# Mutating a minibinder against a HEAT repeat protein

The target is a HEAT repeat domain-containing protein from a Caldilineaceae bacterium, possibly just one domain of it. The site is a mostly helical surface that mixes hydrophobic, polar and charged side chains.

Target sequence: MTTHSLSTLEEEFTTELMATYIEAKRSCRYNATYLLQMLTDLGGVATAKRLLASDNPAAGLTTLWECGRLDLSVEAKVLLPAFVALFTEEERAVARERLKAFGYTV

Starting minibinder, 75 residues: QEEALSDEELEKEFQEEVDKLEEVVEEILRAADGSGGGGGSPAAAARIRAAALAAFYEKVKKLNRRFKRKRRRSR

Every structure here, like every gain, loss or tie, is computed rather than measured. Each mutant is compared with the parent sequence, the best design so far. Residues belong to the binder unless labelled as the target's.

## Mutant 1

Q: In helix 1, E11 grazes target T33 and Q37; in helix 2, A54 just reaches target T15. True or false: E11Q with A54L is predicted to favor binding.

A: True, and both mutations enter the parent sequence. Q11 keeps the same light contacts, while L54 packs against target E11 and T15. The larger side chain plausibly fills empty space, though removing the charge at position 11 may also help.

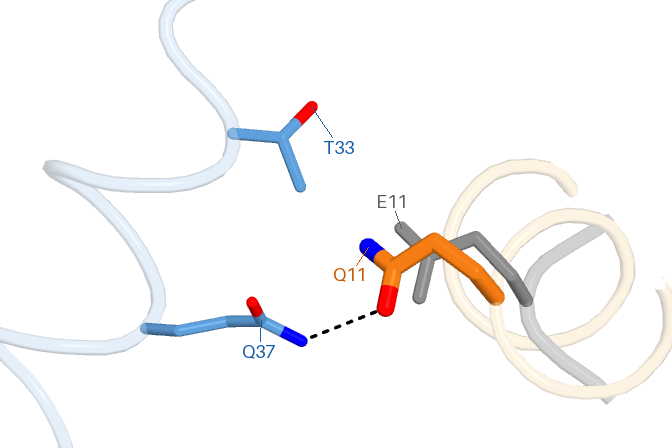
E11Q beside target T33 and Q37, with the old side chain gray, the new one orange and target residues blue. Only one of the repeated predictions is pictured each time, with dashes for its possible hydrogen bonds; some don't hold up in repeat predictions, and the text doesn't count them.

## Mutant 2

Q: Q11 brushes target T33 and Q37, F14 rests on target Q37, and Q15 hydrogen-bonds to target Y21, N31 and T33. Up, down or flat: predicted binding after Q11L, F14G and Q15F?

A: Far down. L11 only grazes the target, G14 loses contact, and F15 trades hydrogen bonds for packing on target T33 and L36. Glycine may also loosen helix 1.

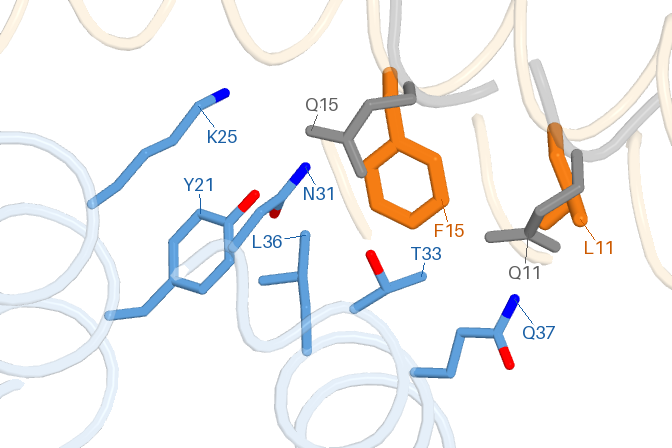
Q15F and Q11L with target Y21, N31, T33, L36 and Q37.

## Mutant 3

Q: Q15 makes its hydrogen bonds, E22 forms a salt bridge with target K25, and L54 lies against target E11 and T15. Is the modelled effect of Q15M, E22R and L54F on affinity positive, negative or null?

A: Null, so the parent sequence stays. M15 packs on target T33 and L36, and F54 keeps leucine's partners. R22 puts a like charge near target K25, which also loses its bridge to D19. These polar contacts seem dispensable, or new packing offsets their loss.

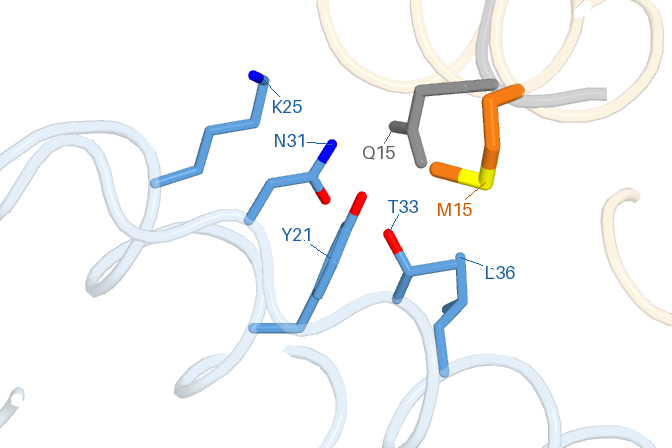
Q15M with target Y21, N31, T33 and L36.

## Mutant 4

Q: Q15 bonds to target Y21, N31 and T33, E22 pairs with target K25, and K61 leans on target T40. Do Q15H, E22D and K61E do anything to predicted binding?

A: Yes, they weaken it greatly. Yet H15 still bonds to target N31 and T33, D22 keeps the salt bridge, and E61 still meets target T40. The contacts explain little; repulsion between E61 and target D41 is one possibility.

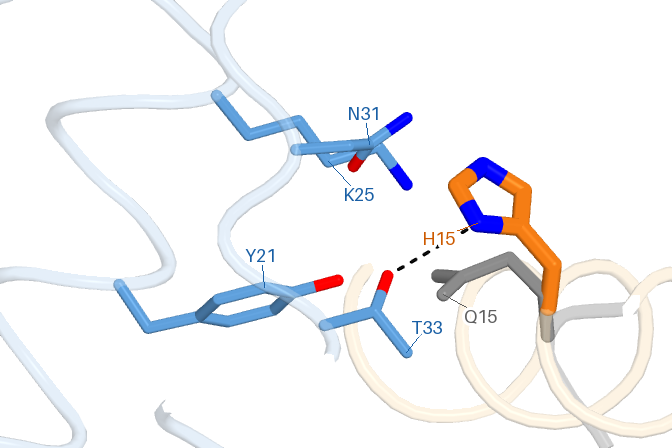
Q15H with target Y21, K25, N31 and T33.

## Mutant 5

Q: V18 in helix 1 sits against target Y21 and L36, and L53 in helix 2 against target T15 and A19. True or false: V18I with L53G is expected to favor binding.

A: False; predicted binding falls sharply, and no reliable pose emerges. Glycine probably costs both hydrophobic packing and helix stability, though V18I may contribute.

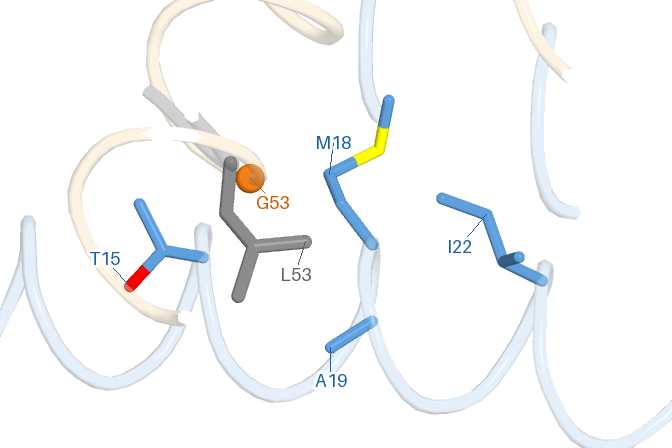
L53G with target T15, M18, A19 and I22.

## Mutant 6

Q: R49 skims target E16 and A19, and F56 covers target M18, Y21 and I22. Y57 packs against target T14, M18, L39 and T40 and hydrogen-bonds to the target L39 backbone. Up, down or flat: computed binding after R49K, F56W and Y57F?

A: Steeply down. K49 loses contact, W56 additionally reaches target L36, and F57 keeps its packing without the hydrogen bond. The missing hydroxyl may matter, or the bulky tryptophan may shift the fit.

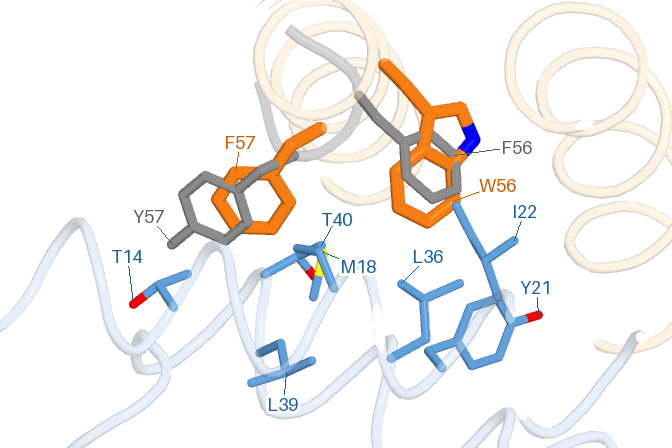
Y57F and F56W with target T14, M18, Y21, I22, L36, L39 and T40.

## Mutant 7

Q: E22 touches target I22 and K25, L53 target T15 and A19, and L54 target E11 and T15. Is the predicted effect of E22D, L53A and L54F positive, negative or null?

A: Strongly negative, with no trustworthy pose. Since L54F appears in neutral mutant 3, suspicion falls on alanine being too small to replace leucine, or on E22D, shared with mutant 4.

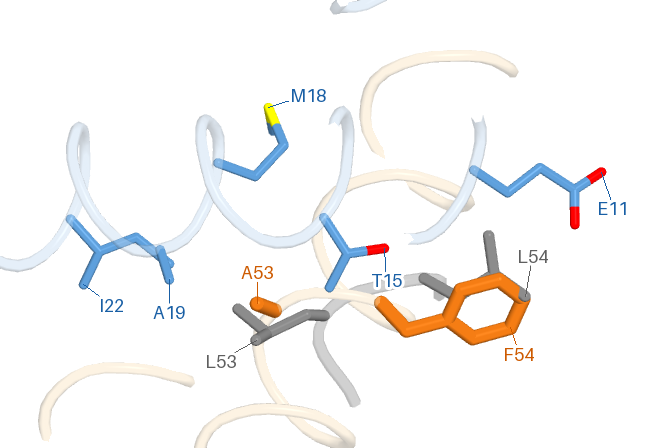
L53A and L54F with target E11, T15, M18, A19 and I22.

## Mutant 8

Q: F14 meets target Q37, E26 target I22, and F56 target M18, Y21 and I22. Do F14I, E26N and F56Y change modelled binding at all?

A: Yes, they weaken it severely, and the binder cannot be placed confidently. A hydroxyl at position 56 may suit its hydrophobic surroundings poorly, but the mutations cannot be separated.

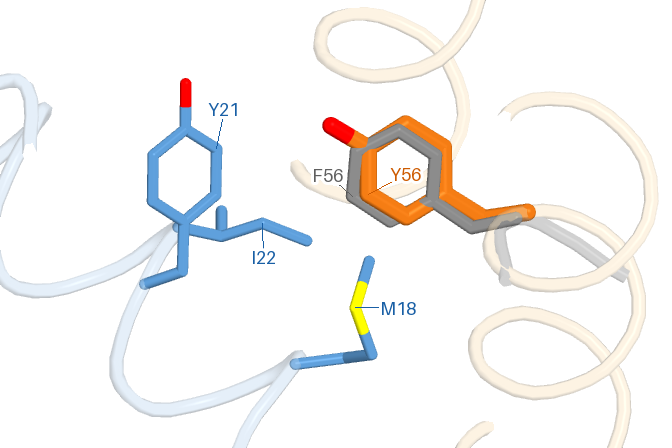
F56Y with target M18, Y21 and I22.

## Mutant 9

Q: V18 and F56 both contact target Y21, from different helices. True or false: V18I with F56I is predicted to favor binding.

A: False; it is predicted to disfavor binding heavily, leaving no dependable pose. Branched isoleucine may be a poor substitute for a flat ring, and its extra bulk may crowd position 18.

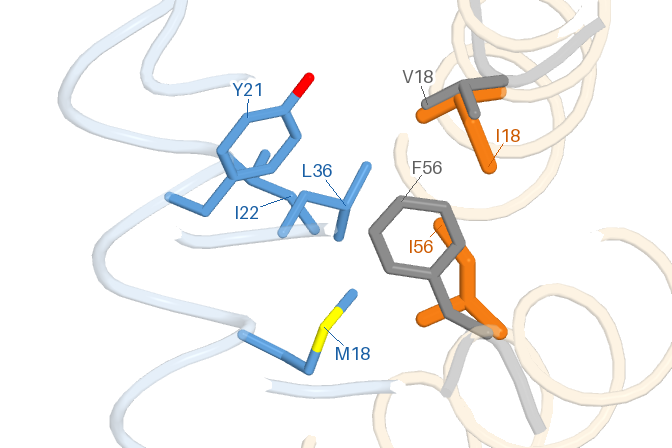
F56I and V18I with target M18, Y21, I22 and L36.

## Mutant 10

Q: R49 brushes target E16 and A19, L53 rests on target T15 and A19, and Y57 spans target T14, M18, L39 and T40. Up, down or flat: expected binding after R49K, L53I and Y57R?

A: Far down. K49 loses contact and I53 keeps only target A19. R57 gains a salt bridge to target E11 but gives up target L39 and T40. The charge pair apparently cannot repay the lost packing and backbone hydrogen bond.

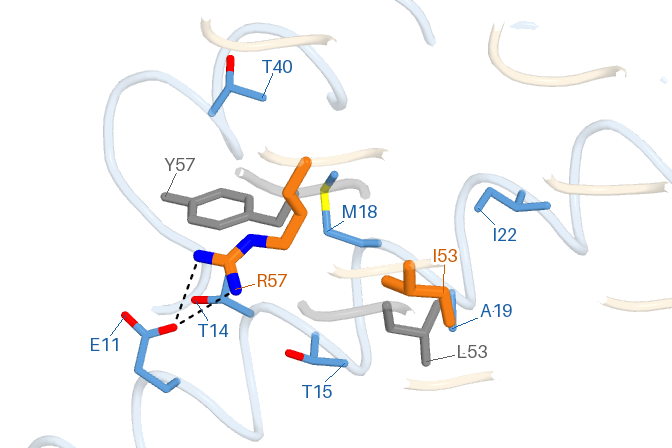
Y57R and L53I with target E11, T14, T15, M18, A19 and T40.

## Mutant 11

Q: L53 and F56 cover the patch around target M18, A19 and I22, while R71 has no lasting contact. Is the computed effect of L53R, F56D and R71M positive, negative or null?

A: Strongly negative, without a reliable pose. Burying charges against this hydrophobic patch probably costs too much, since they must shed water.

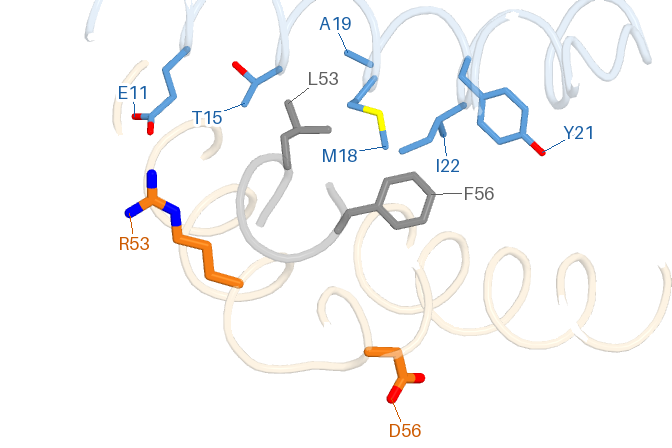
L53R and F56D, laid onto the parent's pose, with target T15, M18, A19, Y21 and I22.

## Mutant 12

Q: F14 lies on target Q37, Q15 bonds to target Y21, N31 and T33, and R49 skims target E16 and A19. Do F14V, Q15F and R49K do anything to predicted binding?

A: Yes, they weaken it. V14 and K49 hold no stable contacts, F15 packs on target T33, and V18 leaves target Y21. As in mutant 2, losing the ring at position 14 may contribute.

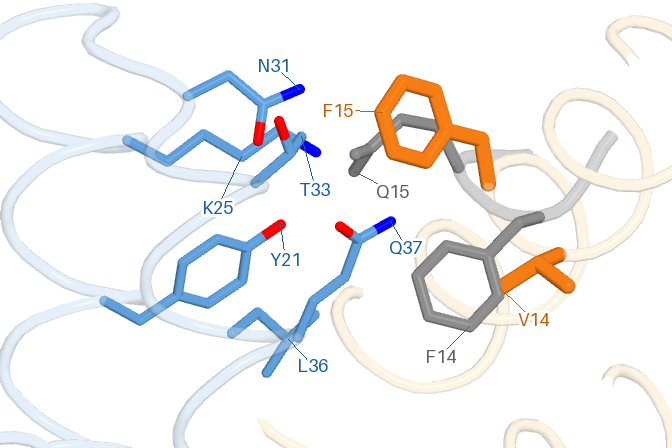
Q15F and F14V with target Y21, N31, T33 and Q37.

## Mutant 13

Q: F56 touches target M18, Y21 and I22, V60 target L36 and T40, and K61 target T40. True or false: F56L, V60I and K61E are expected to favor binding.

A: False; modelled binding drops greatly. L56 misses target Y21, I60 keeps valine's partners, and E61 scarcely reaches target T40. The lost ring and the charge reversal shared with mutant 4 are both plausible causes.

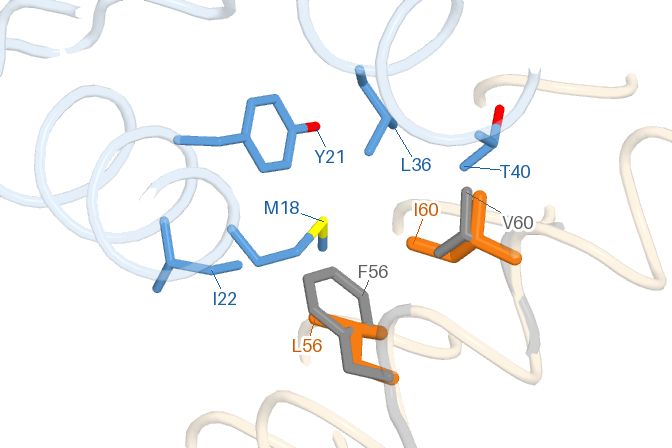
F56L and V60I with target M18, Y21, I22, L36 and T40.

## Mutant 14

Q: L53 sits on target T15 and A19, and R71 has no stable partner. Up, down or flat: predicted binding after L53M and R71A?

A: Down, although M53 adds contacts with target M18 and I22 and A71 stays unengaged. The contacts do not explain this. Flexible methionine may cost more to hold still, or removing the arginine may act indirectly.

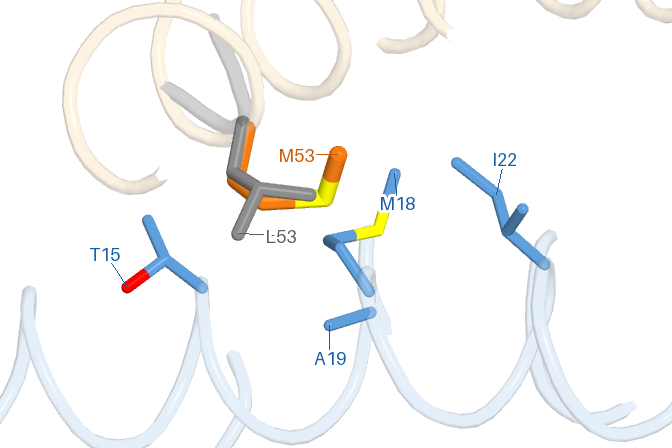
L53M with target T15, M18, A19 and I22.

## Mutant 15

Q: Q1 is in a loop with no lasting contact, E22 meets target I22 and K25, and N64 hydrogen-bonds to target T40 and D41. Is the modelled effect of Q1S, E22A and N64R positive, negative or null?

A: Positive, and all three join the parent sequence. R64 forms a salt bridge with target D41 and packs along target Q37. S1 and A22 have no stable contacts, while V25 now reaches target I22. Arginine's reach and charge are a likely cause, though alanine may also steady helix 1.

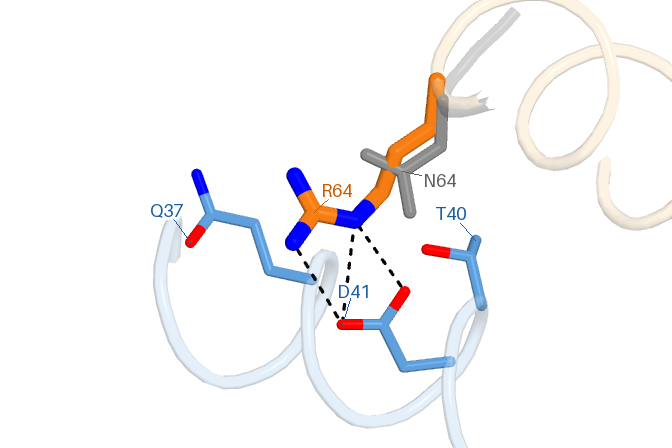
N64R with target Q37, T40 and D41.

## Mutant 16

Q: A50 grazes target T15, and V60 rests on target L36 and T40. Do A50F and V60A change computed binding at all?

A: Not really, and neither is kept. F50 packs on target E11, E12 and T15, while A60 only brushes target M18 and T40. A gain at one spot on helix 2 may cancel a loss at the other.

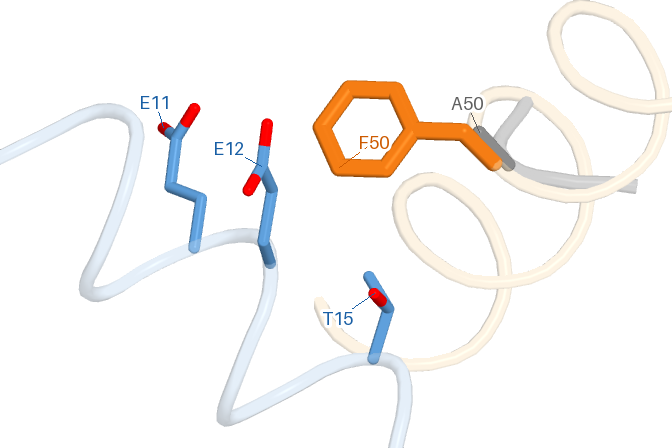
A50F with target E11, E12 and T15.

## Mutant 17

Q: E3, in a loop, and A32 and G34, in helix 1, make no persistent target contact. True or false: E3L, A32V and G34A are predicted to favor binding.

A: False; predicted binding is about the same, and the parent sequence stays. The new side chains also miss the target, which probably explains the tie.

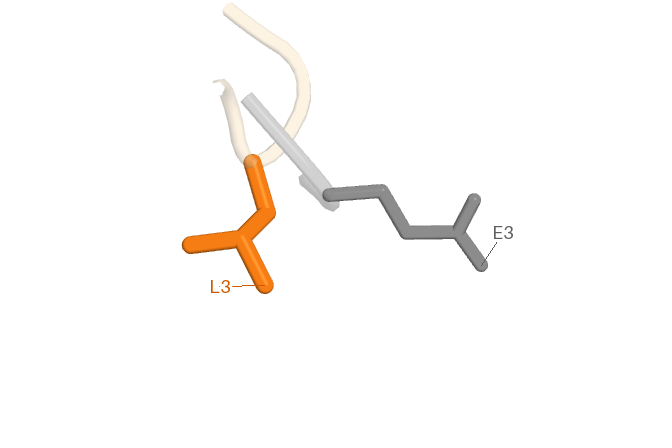
E3L, with the old binder laid onto the new pose and no target residue close enough to draw.

## What the target wants

The best design is mutant 15, which carries Q1S, E11Q, E22A, A54L and N64R. It is predicted to bind far better than the start, with a confidently modelled interface.

Final sequence: SEEALSDEELQKEFQEEVDKLAEVVEEILRAADGSGGGGGSPAAAARIRAAALLAFYEKVKKLRRRFKRKRRRSR

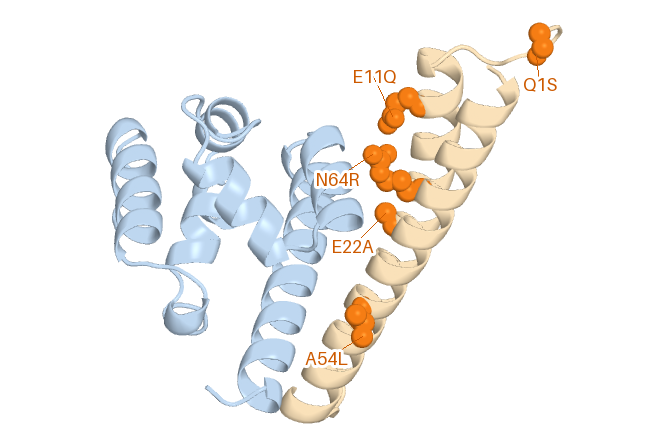
The final complex, with the target pale blue, the binder pale orange and side chains that differ from the start as orange spheres.

The predictions favor a closely fitted hydrophobic core on helix 2: L53 on target T15 and A19, F56 on target M18, Y21 and I22, and Y57 both packing and bonding to the target L39 backbone. Every mutant that alters these positions fares worse, even with similar side chains, although each carries more than one mutation.

Around that core, they favor a large hydrophobic residue at 54 and positive charge near target D41, which pairs with R64 and K68. On helix 1, they favor keeping F14 and V18, while position 15 tolerates glutamine or methionine and position 22 needs no salt bridge.

The predictions argue against shrinking the core or putting charges in it. V18I, E22D, Q15F, R49K and K61E also warrant caution: none is tested alone, but each appears only in mutants predicted to bind more weakly.